Researcher: The target is an anti-sigma factor antagonist from Lentzea, possibly just one domain of it.

Target: MRMSEHVPDVPDSVTATEVDGVPVVRVTGEVDEHTVEPIRSALTAQFDRHSPAIVLDLCATTFFGSTGLSVLVESQQRAENQDVVFAVVAPQRAVLRPMAVTGVDRVVHVHQTLPDALAAVRIQLVS

The starting design is a 63-residue minibinder: NILEILKNIDIDKMSSDELYVVIFYALIYLDLAMKFIKDEEERKKYKEVKRKLDKMLKELEKQ

Predicted structure:
Amino acid sequence: MRMSEHVPDVPDSVTATEVDGVPVVRVTGEVDEHTVEPIRSALTAQFDRHSPAIVLDLCATTFFGSTGLSVLVESQQRAENQDVVFAVVAPQRAVLRPMAVTGVDRVVHVHQTLPDALAAVRIQLVS
Amino acid sequence: NILEILKNIDIDKMSSDELYVVIFYALIYLDLAMKFIKDEEERKKYKEVKRKLDKMLKELEKQ
């Protein structure tokens, strides 16, 4: 008897990849209490590898709740402790509004596009 | 910012932007408060309120 160990794939809301040597964690869909743990785990994995930079790409995020802000602040604090460049990509109101309302945009560097974030990261790494 | 909104709050004249801010900070408070609530029945009541506020916040974001 062959048992199916594979459940039909649900599109991942969190992926990790590398663009020009920089780790990029990409989030799609809603970020709330029910979806945040995979995001936290993906970021933790990159920090555990001691990468000199990490980009969190939220451009496909459709909702960004208070738990999402907690992850941003936690990640920024860890990045400072490890001397890691941490950058966020978010052009949309769904992410920018909660960051602005709480003042998190004064602590976490947010960029309009992935190329902009990567360029800023490279500048910081050579300085 | 939240201090200015709270100082001038008027339920009959609150804009959707002001409501978003108030609900967002209420959610931050509920997350903090739940860390100190040990009674499971009380935690369920807080989770239900949180769920309702999350839904309202998602609806306000679409406006």
């Amino acid at each position: 008897m062959r048992m199916s160990e594979h459940v039909p794939d649900v599109p991942d809301s969190v992926t990790a990849t590398e663009v020009d040597g920089v780790p990029v964690v990409r989030v799609t869909g809603e970020v709330d209490e029910h979806t945040v743990e995979p995001i936290r785990s993906a970021l933790t994995a990159q920090f555990d590898r001691h990468s000199p930079a990490i980009v969190l790409d939220l451009c496909a995020t459709t909702f960004f709740g208070s738990t999402g802000l907690s992850v941003l602040v936690e990640s920024q604090q860890r990045a400072e402790n490890q001397d890691v460049v941490f950058a966020v990509v978010a052009p949309q109101r769904a992410v920018l509004r909660p960051m602005a309302v709480t003042g998190v945009d004064r602590v976490v560097h947010v960029h309009q596009t992935l190329p902009d974030a990567l360029a800023a990261v490279r500048i910081q790494l050579v300085s | 910012n939240i201090l200015e909104i709270l100082k001038n709050i008027d339920i009959d004249k609150m804009s959707s932007d002001e409501l978003y801010v108030v609900i967002f900070y209420a959610l931050i408070y509920l997350d903090l408060a739940m860390k100190f609530i040990k009674d499971e029945e009380e935690r369920k009541k807080y989770k239900e309120v949180k769920r309702k506020l999350d839904k309202m916040l998602k609806e306000l974001e679409k406006q």

Which site are we looking at?

Modeller: A patch of target helices and loops, with hydrophobic Phe63, Leu69, Pro98 and Val101, polar Ser66 and Thr102, acidic Glu30, Asp32 and Glu33, and basic Arg93 and Arg97. All structures and binding effects here are computed predictions, not measurements. The starting design, our first running best, has no reliably predicted position on the target.

Researcher: Suppose Tyr20Phe in the binder's second helix and Glu61Asp in its third are introduced. What happens to binding?

Modeller: It is predicted to weaken. One mutation removes a hydroxyl and the other shortens an acid, but neither design docks convincingly, so contacts cannot explain the drop.

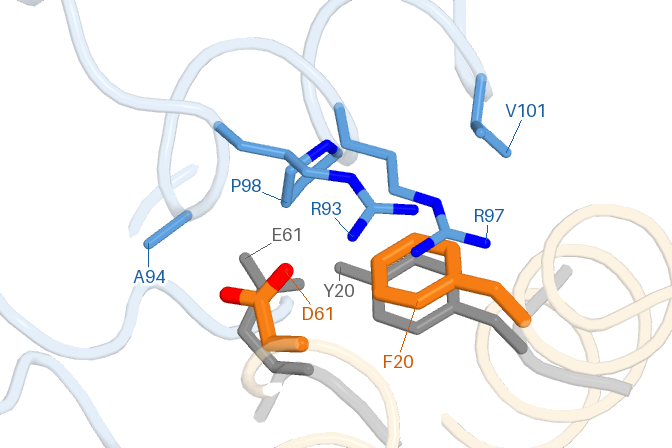
Glu61Asp and Tyr20Phe with target Arg93, Arg97, Pro98 and Val101, with old side chains gray, new ones orange and target residues blue. Dashes in these pictures mark polar contacts in a single prediction; some don't hold up in repeat predictions, and the text doesn't count them.

Researcher: Weaker or stronger: the binder with Asp17Leu and Tyr20Phe, both in the second helix?

Modeller: Weaker, by prediction. The helix becomes more hydrophobic, yet the placement remains uncertain. Both variants with Phe20 fare worse, though neither isolates it.

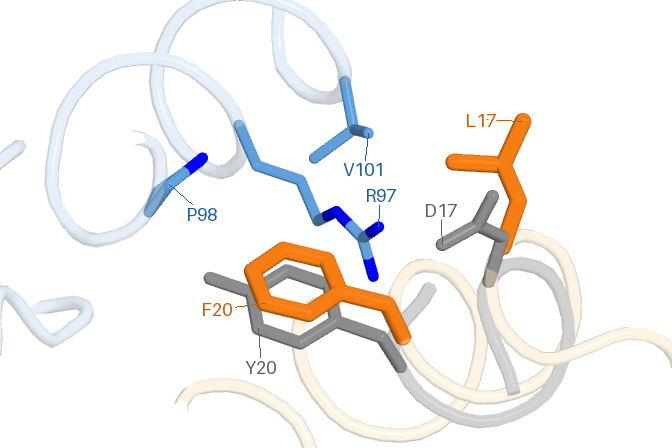
Tyr20Phe and Asp17Leu with target Arg97, Pro98 and Val101, the old binder laid onto the new pose.

Researcher: Are Ser16Gln in the second helix and Leu57Ile in the third harmful or helpful to the complex?

Modeller: Harmful, the prediction says. Glutamine lengthens a polar side chain, and isoleucine branches next to the backbone, but there are no dependable contacts to show which matters.

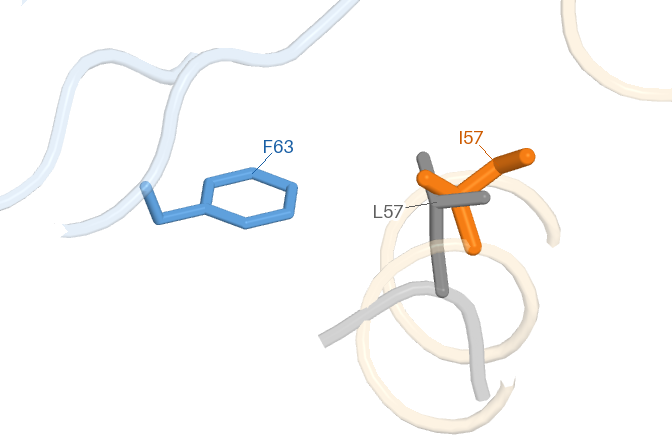
Leu57Ile with target Phe63.

Researcher: Does Asp17Glu alone favour or disfavour binding?

Modeller: It is expected to do neither. The charge stays and reaches slightly farther, and the docking remains unresolved. The starting design is still the running best.

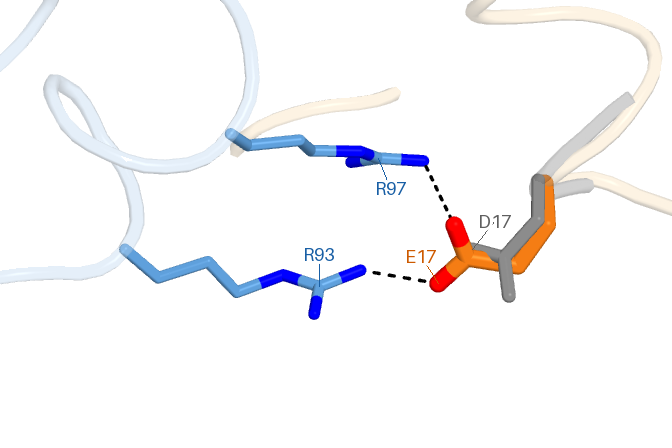
Asp17Glu with target Arg93 and Arg97.

Researcher: For the variant with Leu27Tyr in the second helix and Lys50Tyr and Lys58Gly in the third, which way does binding move?

Modeller: Downward, as modelled. It loses positive charge, gains bulky rings and puts flexible glycine in a helix. Any of these might hurt, but no trustworthy interface emerges to tell us.

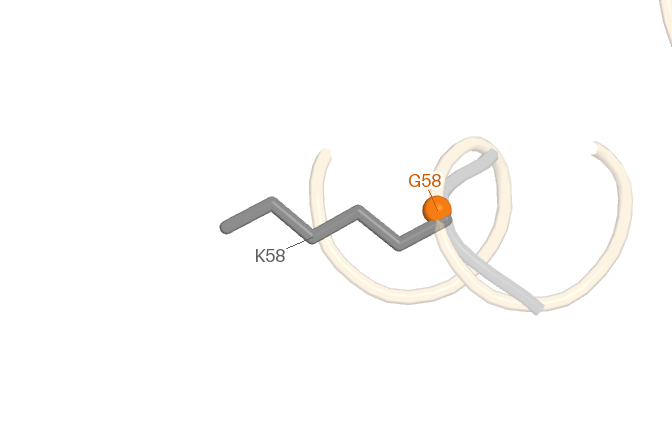
Lys58Gly, the old binder laid onto the new pose, with no target residue close enough to draw.

Researcher: Is binding better after Asp31Gln in the second helix, with Lys58Phe and Glu61Thr, or not?

Modeller: Not better; it is predicted to be worse. Charged side chains become neutral, and the binder still finds no settled position, leaving the cause open.

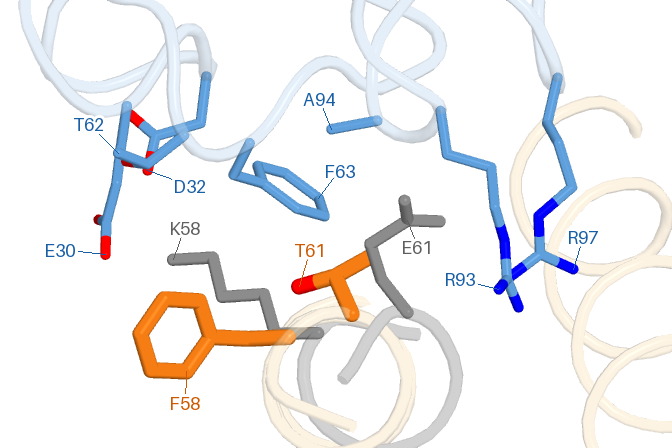
Lys58Phe and Glu61Thr with target Glu30, Asp32, Phe63, Arg93 and Arg97.

Researcher: Suppose Val21Thr, Ile28Val and Leu30Ile go into the second helix. What happens?

Modeller: Predicted binding improves, and this becomes the running best, now with a credible pose. Binder Thr21 grazes target Val101, Val28 grazes target Ser66, and Ile30 makes no persistent contact. Such light touches hardly explain the gain, and no single mutation can take credit.

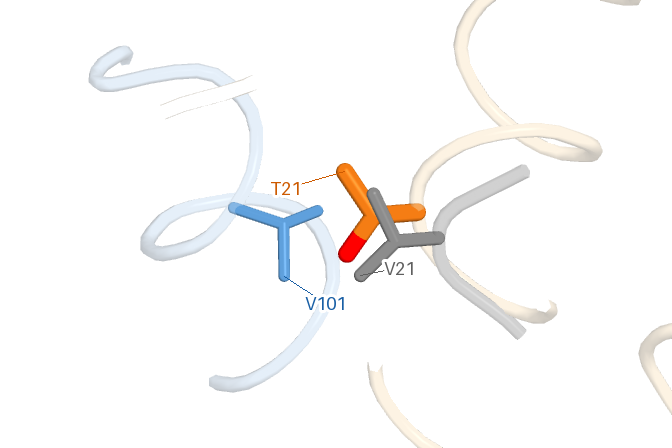
Val21Thr with target Val101.

Researcher: Weaker or stronger with Leu27Lys added to that design?

Modeller: Far weaker in the prediction. Binder Leu27 only brushes target Ser66, yet with lysine the pose becomes unreliable. A long, charged side chain may be hard to accommodate so close to the target's surface.

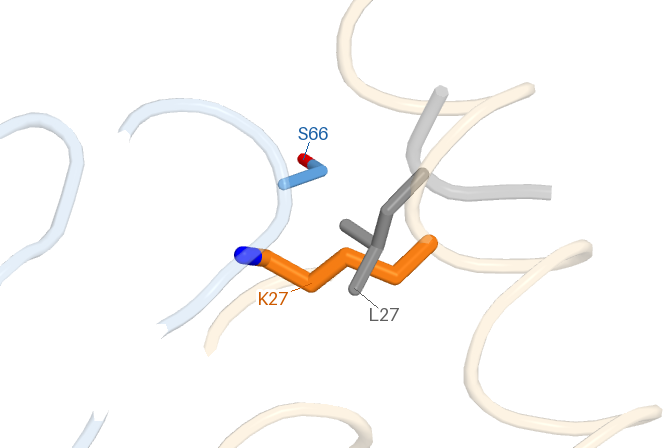
Leu27Lys with target Ser66.

Researcher: Are Phe24Tyr, Asp31Glu and Leu57Tyr together harmful or helpful?

Modeller: Very harmful to the modelled complex, which loses its defined arrangement. In the running best, Phe24 nestles against target Gly65, Ser66, Leu69, Pro98 and Thr102. Binder Asp31 hydrogen-bonds to target Ser66, and Leu57 rests against target Phe63. Every replacement is larger, so crowding is plausible, as is the cost of burying a hydroxyl at position 24. Their shares cannot be separated.

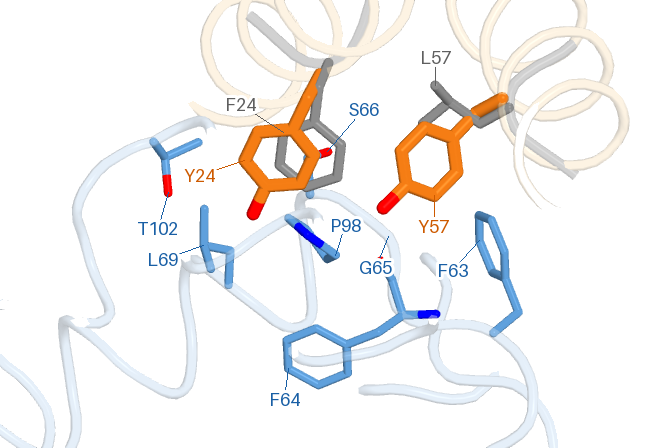
Phe24Tyr and Leu57Tyr with target Phe63, Gly65, Ser66, Leu69, Pro98 and Thr102, the variant laid onto the earlier design's pose.

Researcher: Does the combination of Tyr25Asp, Asp54Ala and Glu61Thr favour or disfavour binding?

Modeller: It disfavours predicted binding, and the placement turns uncertain. Binder Tyr25 normally lies against target Thr102 and hydrogen-bonds to the backbone of Val101, a reach aspartate lacks. Binder Asp54 just skims target Asp32 and Phe63. Binder Glu61 forms salt bridges with target Arg93 and Arg97, which threonine cannot do. The responsible mutation is not isolated.

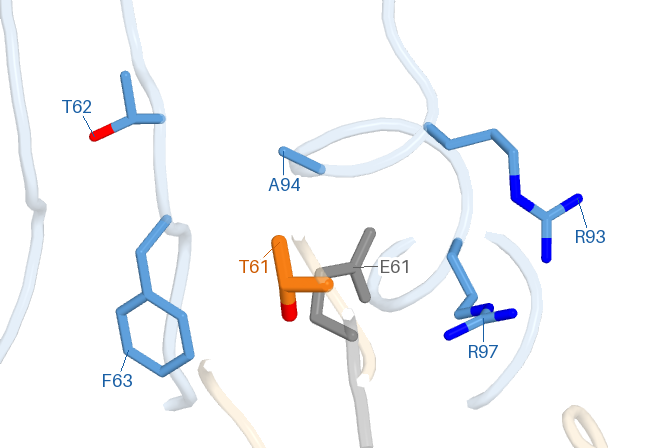
Glu61Thr with target Phe63, Arg93, Ala94 and Arg97.

Researcher: For Tyr25Glu, Leu27Met and Asp31Asn, what is the direction of any change?

Modeller: Downward: computed binding deteriorates, and the pose is again doubtful. An acid once more replaces the ring lying on target Thr102, while Leu27 and Asp31, both facing target Ser66, change shape or charge. The two variants that lose Tyr25 suggest its ring is useful, but both carry other mutations.

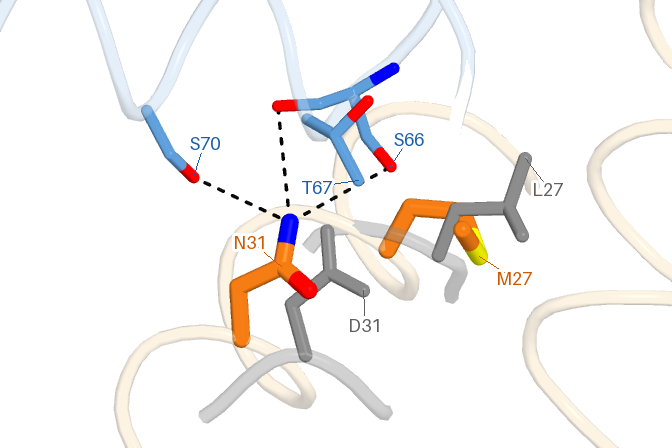
Asp31Asn and Leu27Met with target Ser66, Thr67 and Ser70.

Researcher: Is binding better after Leu27Ala, or not?

Modeller: Far better, according to the prediction, making this the running best. Alanine touches target Ser66 only lightly, as leucine does; the differences lie elsewhere. Binder Ser16 gains hydrogen bonds to target Arg97, and Lys50 gains one to target Ser66. Binder Tyr25 loses its bond to target Val101, and Lys58 its salt bridge to target Asp32. I infer that a small side chain lets the helices settle better, which also fits the poorer variants with lysine, methionine or tyrosine here.

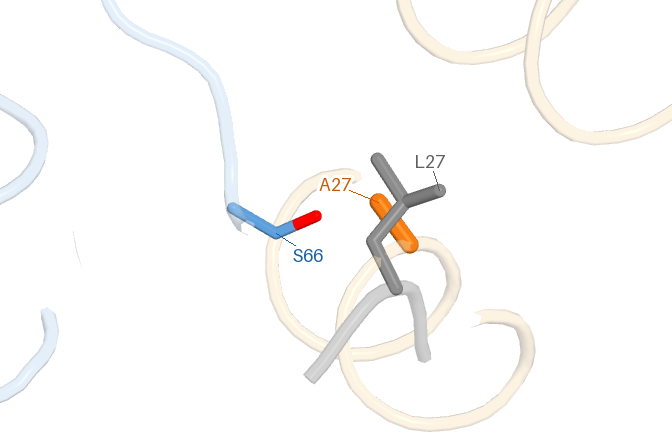
Leu27Ala with target Ser66.

Researcher: Suppose we introduce Tyr20Asn and Asp54Ile. What happens to binding?

Modeller: It is expected to weaken sharply, with no dependable pose left. Binder Tyr20 lies across target Arg97, Pro98 and Val101, a surface that small, polar asparagine would cover poorly. Binder Asp54 sits against target Phe63 and near the like charge of Glu33, so isoleucine looks reasonable on paper. Losing the ring may outweigh that relief, or isoleucine may itself fit badly.

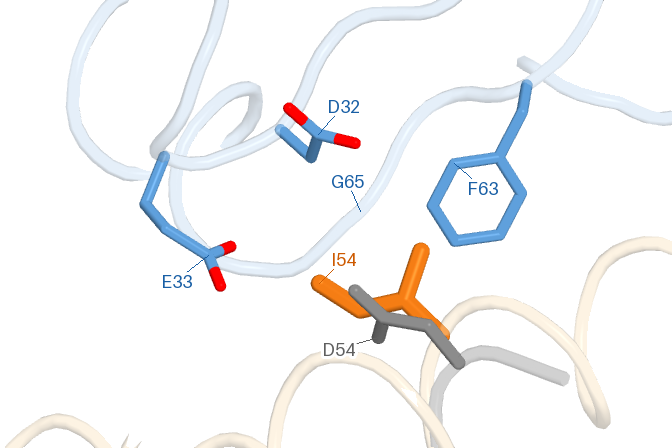
Asp54Ile with target Asp32, Glu33, Phe63 and Gly65, the variant laid onto the earlier design's pose.

Researcher: Weaker or stronger with Ile11Glu, in a binder loop?

Modeller: Stronger, as predicted, so it joins the running best. Neither side chain keeps contact with the target, although binder Tyr25 regains its hydrogen bond to the backbone of target Val101. Glutamate may suit a loop near solvent better, but any effect on the interface appears indirect.

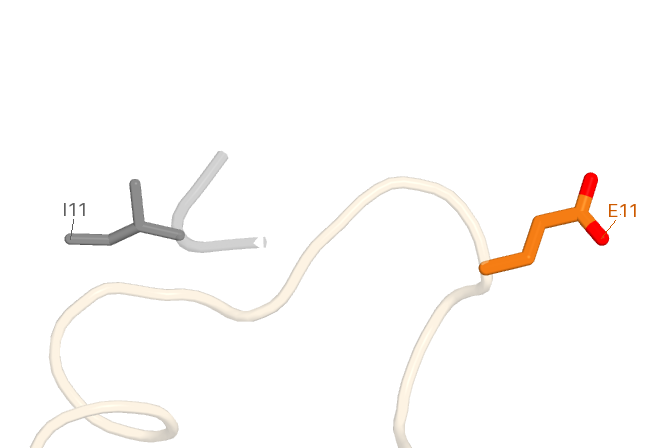
Ile11Glu, the old binder laid onto the new pose, with no target residue close enough to draw.

Researcher: Are Ile23Leu, Tyr29Glu and Glu61Asn harmful or helpful?

Modeller: Helpful in the prediction, and all three carry forward. Positions 23 and 29, in the second helix, make no lasting target contact before or after. Binder Asn61 keeps the backbone hydrogen bond to target Arg93 but gives up glutamate's packing there and its salt bridges to Arg93 and Arg97. Binder Tyr25 also loses its bond to target Val101, and Leu57 its contact with target Phe63. These losses do not explain an improvement, but they suggest those salt bridges are dispensable here.

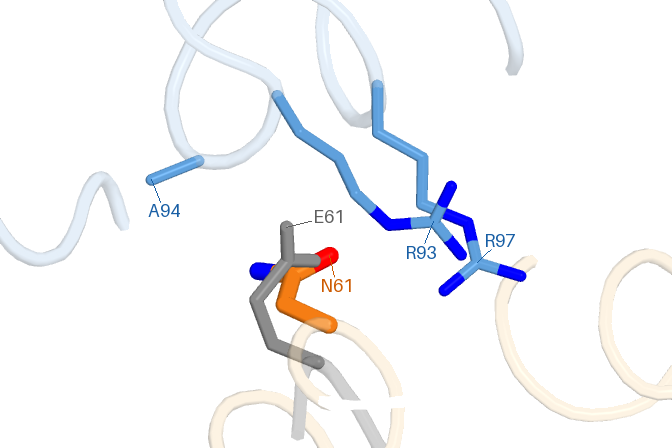
Glu61Asn with target Arg93, Ala94 and Arg97.

Researcher: Do Val28Ile and Val49Ala favour or disfavour binding?

Modeller: They favour predicted binding and enter the running best. Restoring the original Ile28 extends a light touch on target Ser66 to Leu69 and Thr102, perhaps filling a little space. Position 49, in the third helix, has no regular target contact either way, though alanine could contribute indirectly.

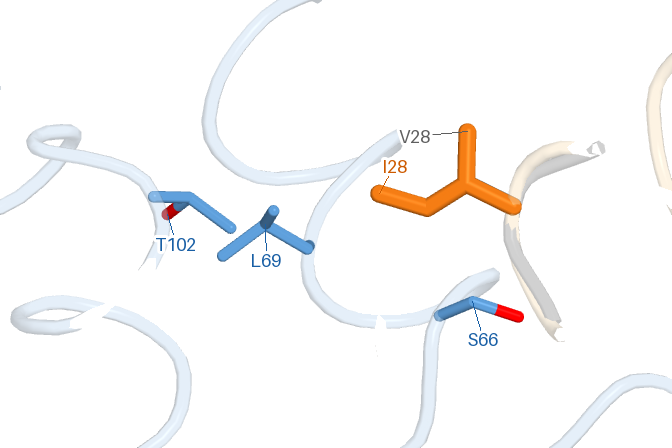
Val28Ile with target Ser66, Leu69 and Thr102.

Researcher: Which design is best overall?

Modeller: That one, with a confidently modelled interface and far better predicted binding than the start. It carries Ile11Glu, Val21Thr, Ile23Leu, Leu27Ala, Tyr29Glu, Leu30Ile, Val49Ala and Glu61Asn.

Final design: NILEILKNIDEDKMSSDELYTVLFYAAIEIDLAMKFIKDEEERKKYKEAKRKLDKMLKELNKQ

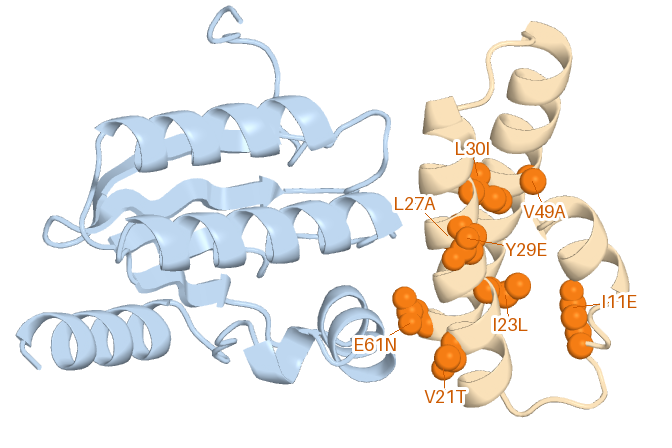
The whole final complex, target pale blue and binder pale orange, with side chains that differ from the start as orange spheres.

Researcher: So what does this target want from a binder?

Modeller: The predictions favour an aromatic centre on the second helix: Tyr20 over target Arg97, Pro98 and Val101, Phe24 against the patch from target Gly65 to Thr102, and Tyr25 on target Thr102. Beside it, they favour small alanine at binder position 27, the clearest gain from a single mutation.

Polar groups surround that centre. Binder Ser16, Asn61 and the Leu60 backbone hydrogen-bond to target Arg97, while Asp17 pairs with its charge and the Asn61 backbone bonds to target Arg93. Binder Asp31 and Lys50 hydrogen-bond to target Ser66. Binder Lys50 and Lys58 form salt bridges with target Glu33 and Glu30 respectively, and Lys58 and Asp54 lean on target Phe63, although Asp54 remains near like charges.

The predictions argue against long side chains at binder position 27, especially lysine. More tentatively, since those mutations come in groups, they argue against trading the rings at 20 and 25 for small polar or acidic residues, and against enlarging 24, 31 and 57 together.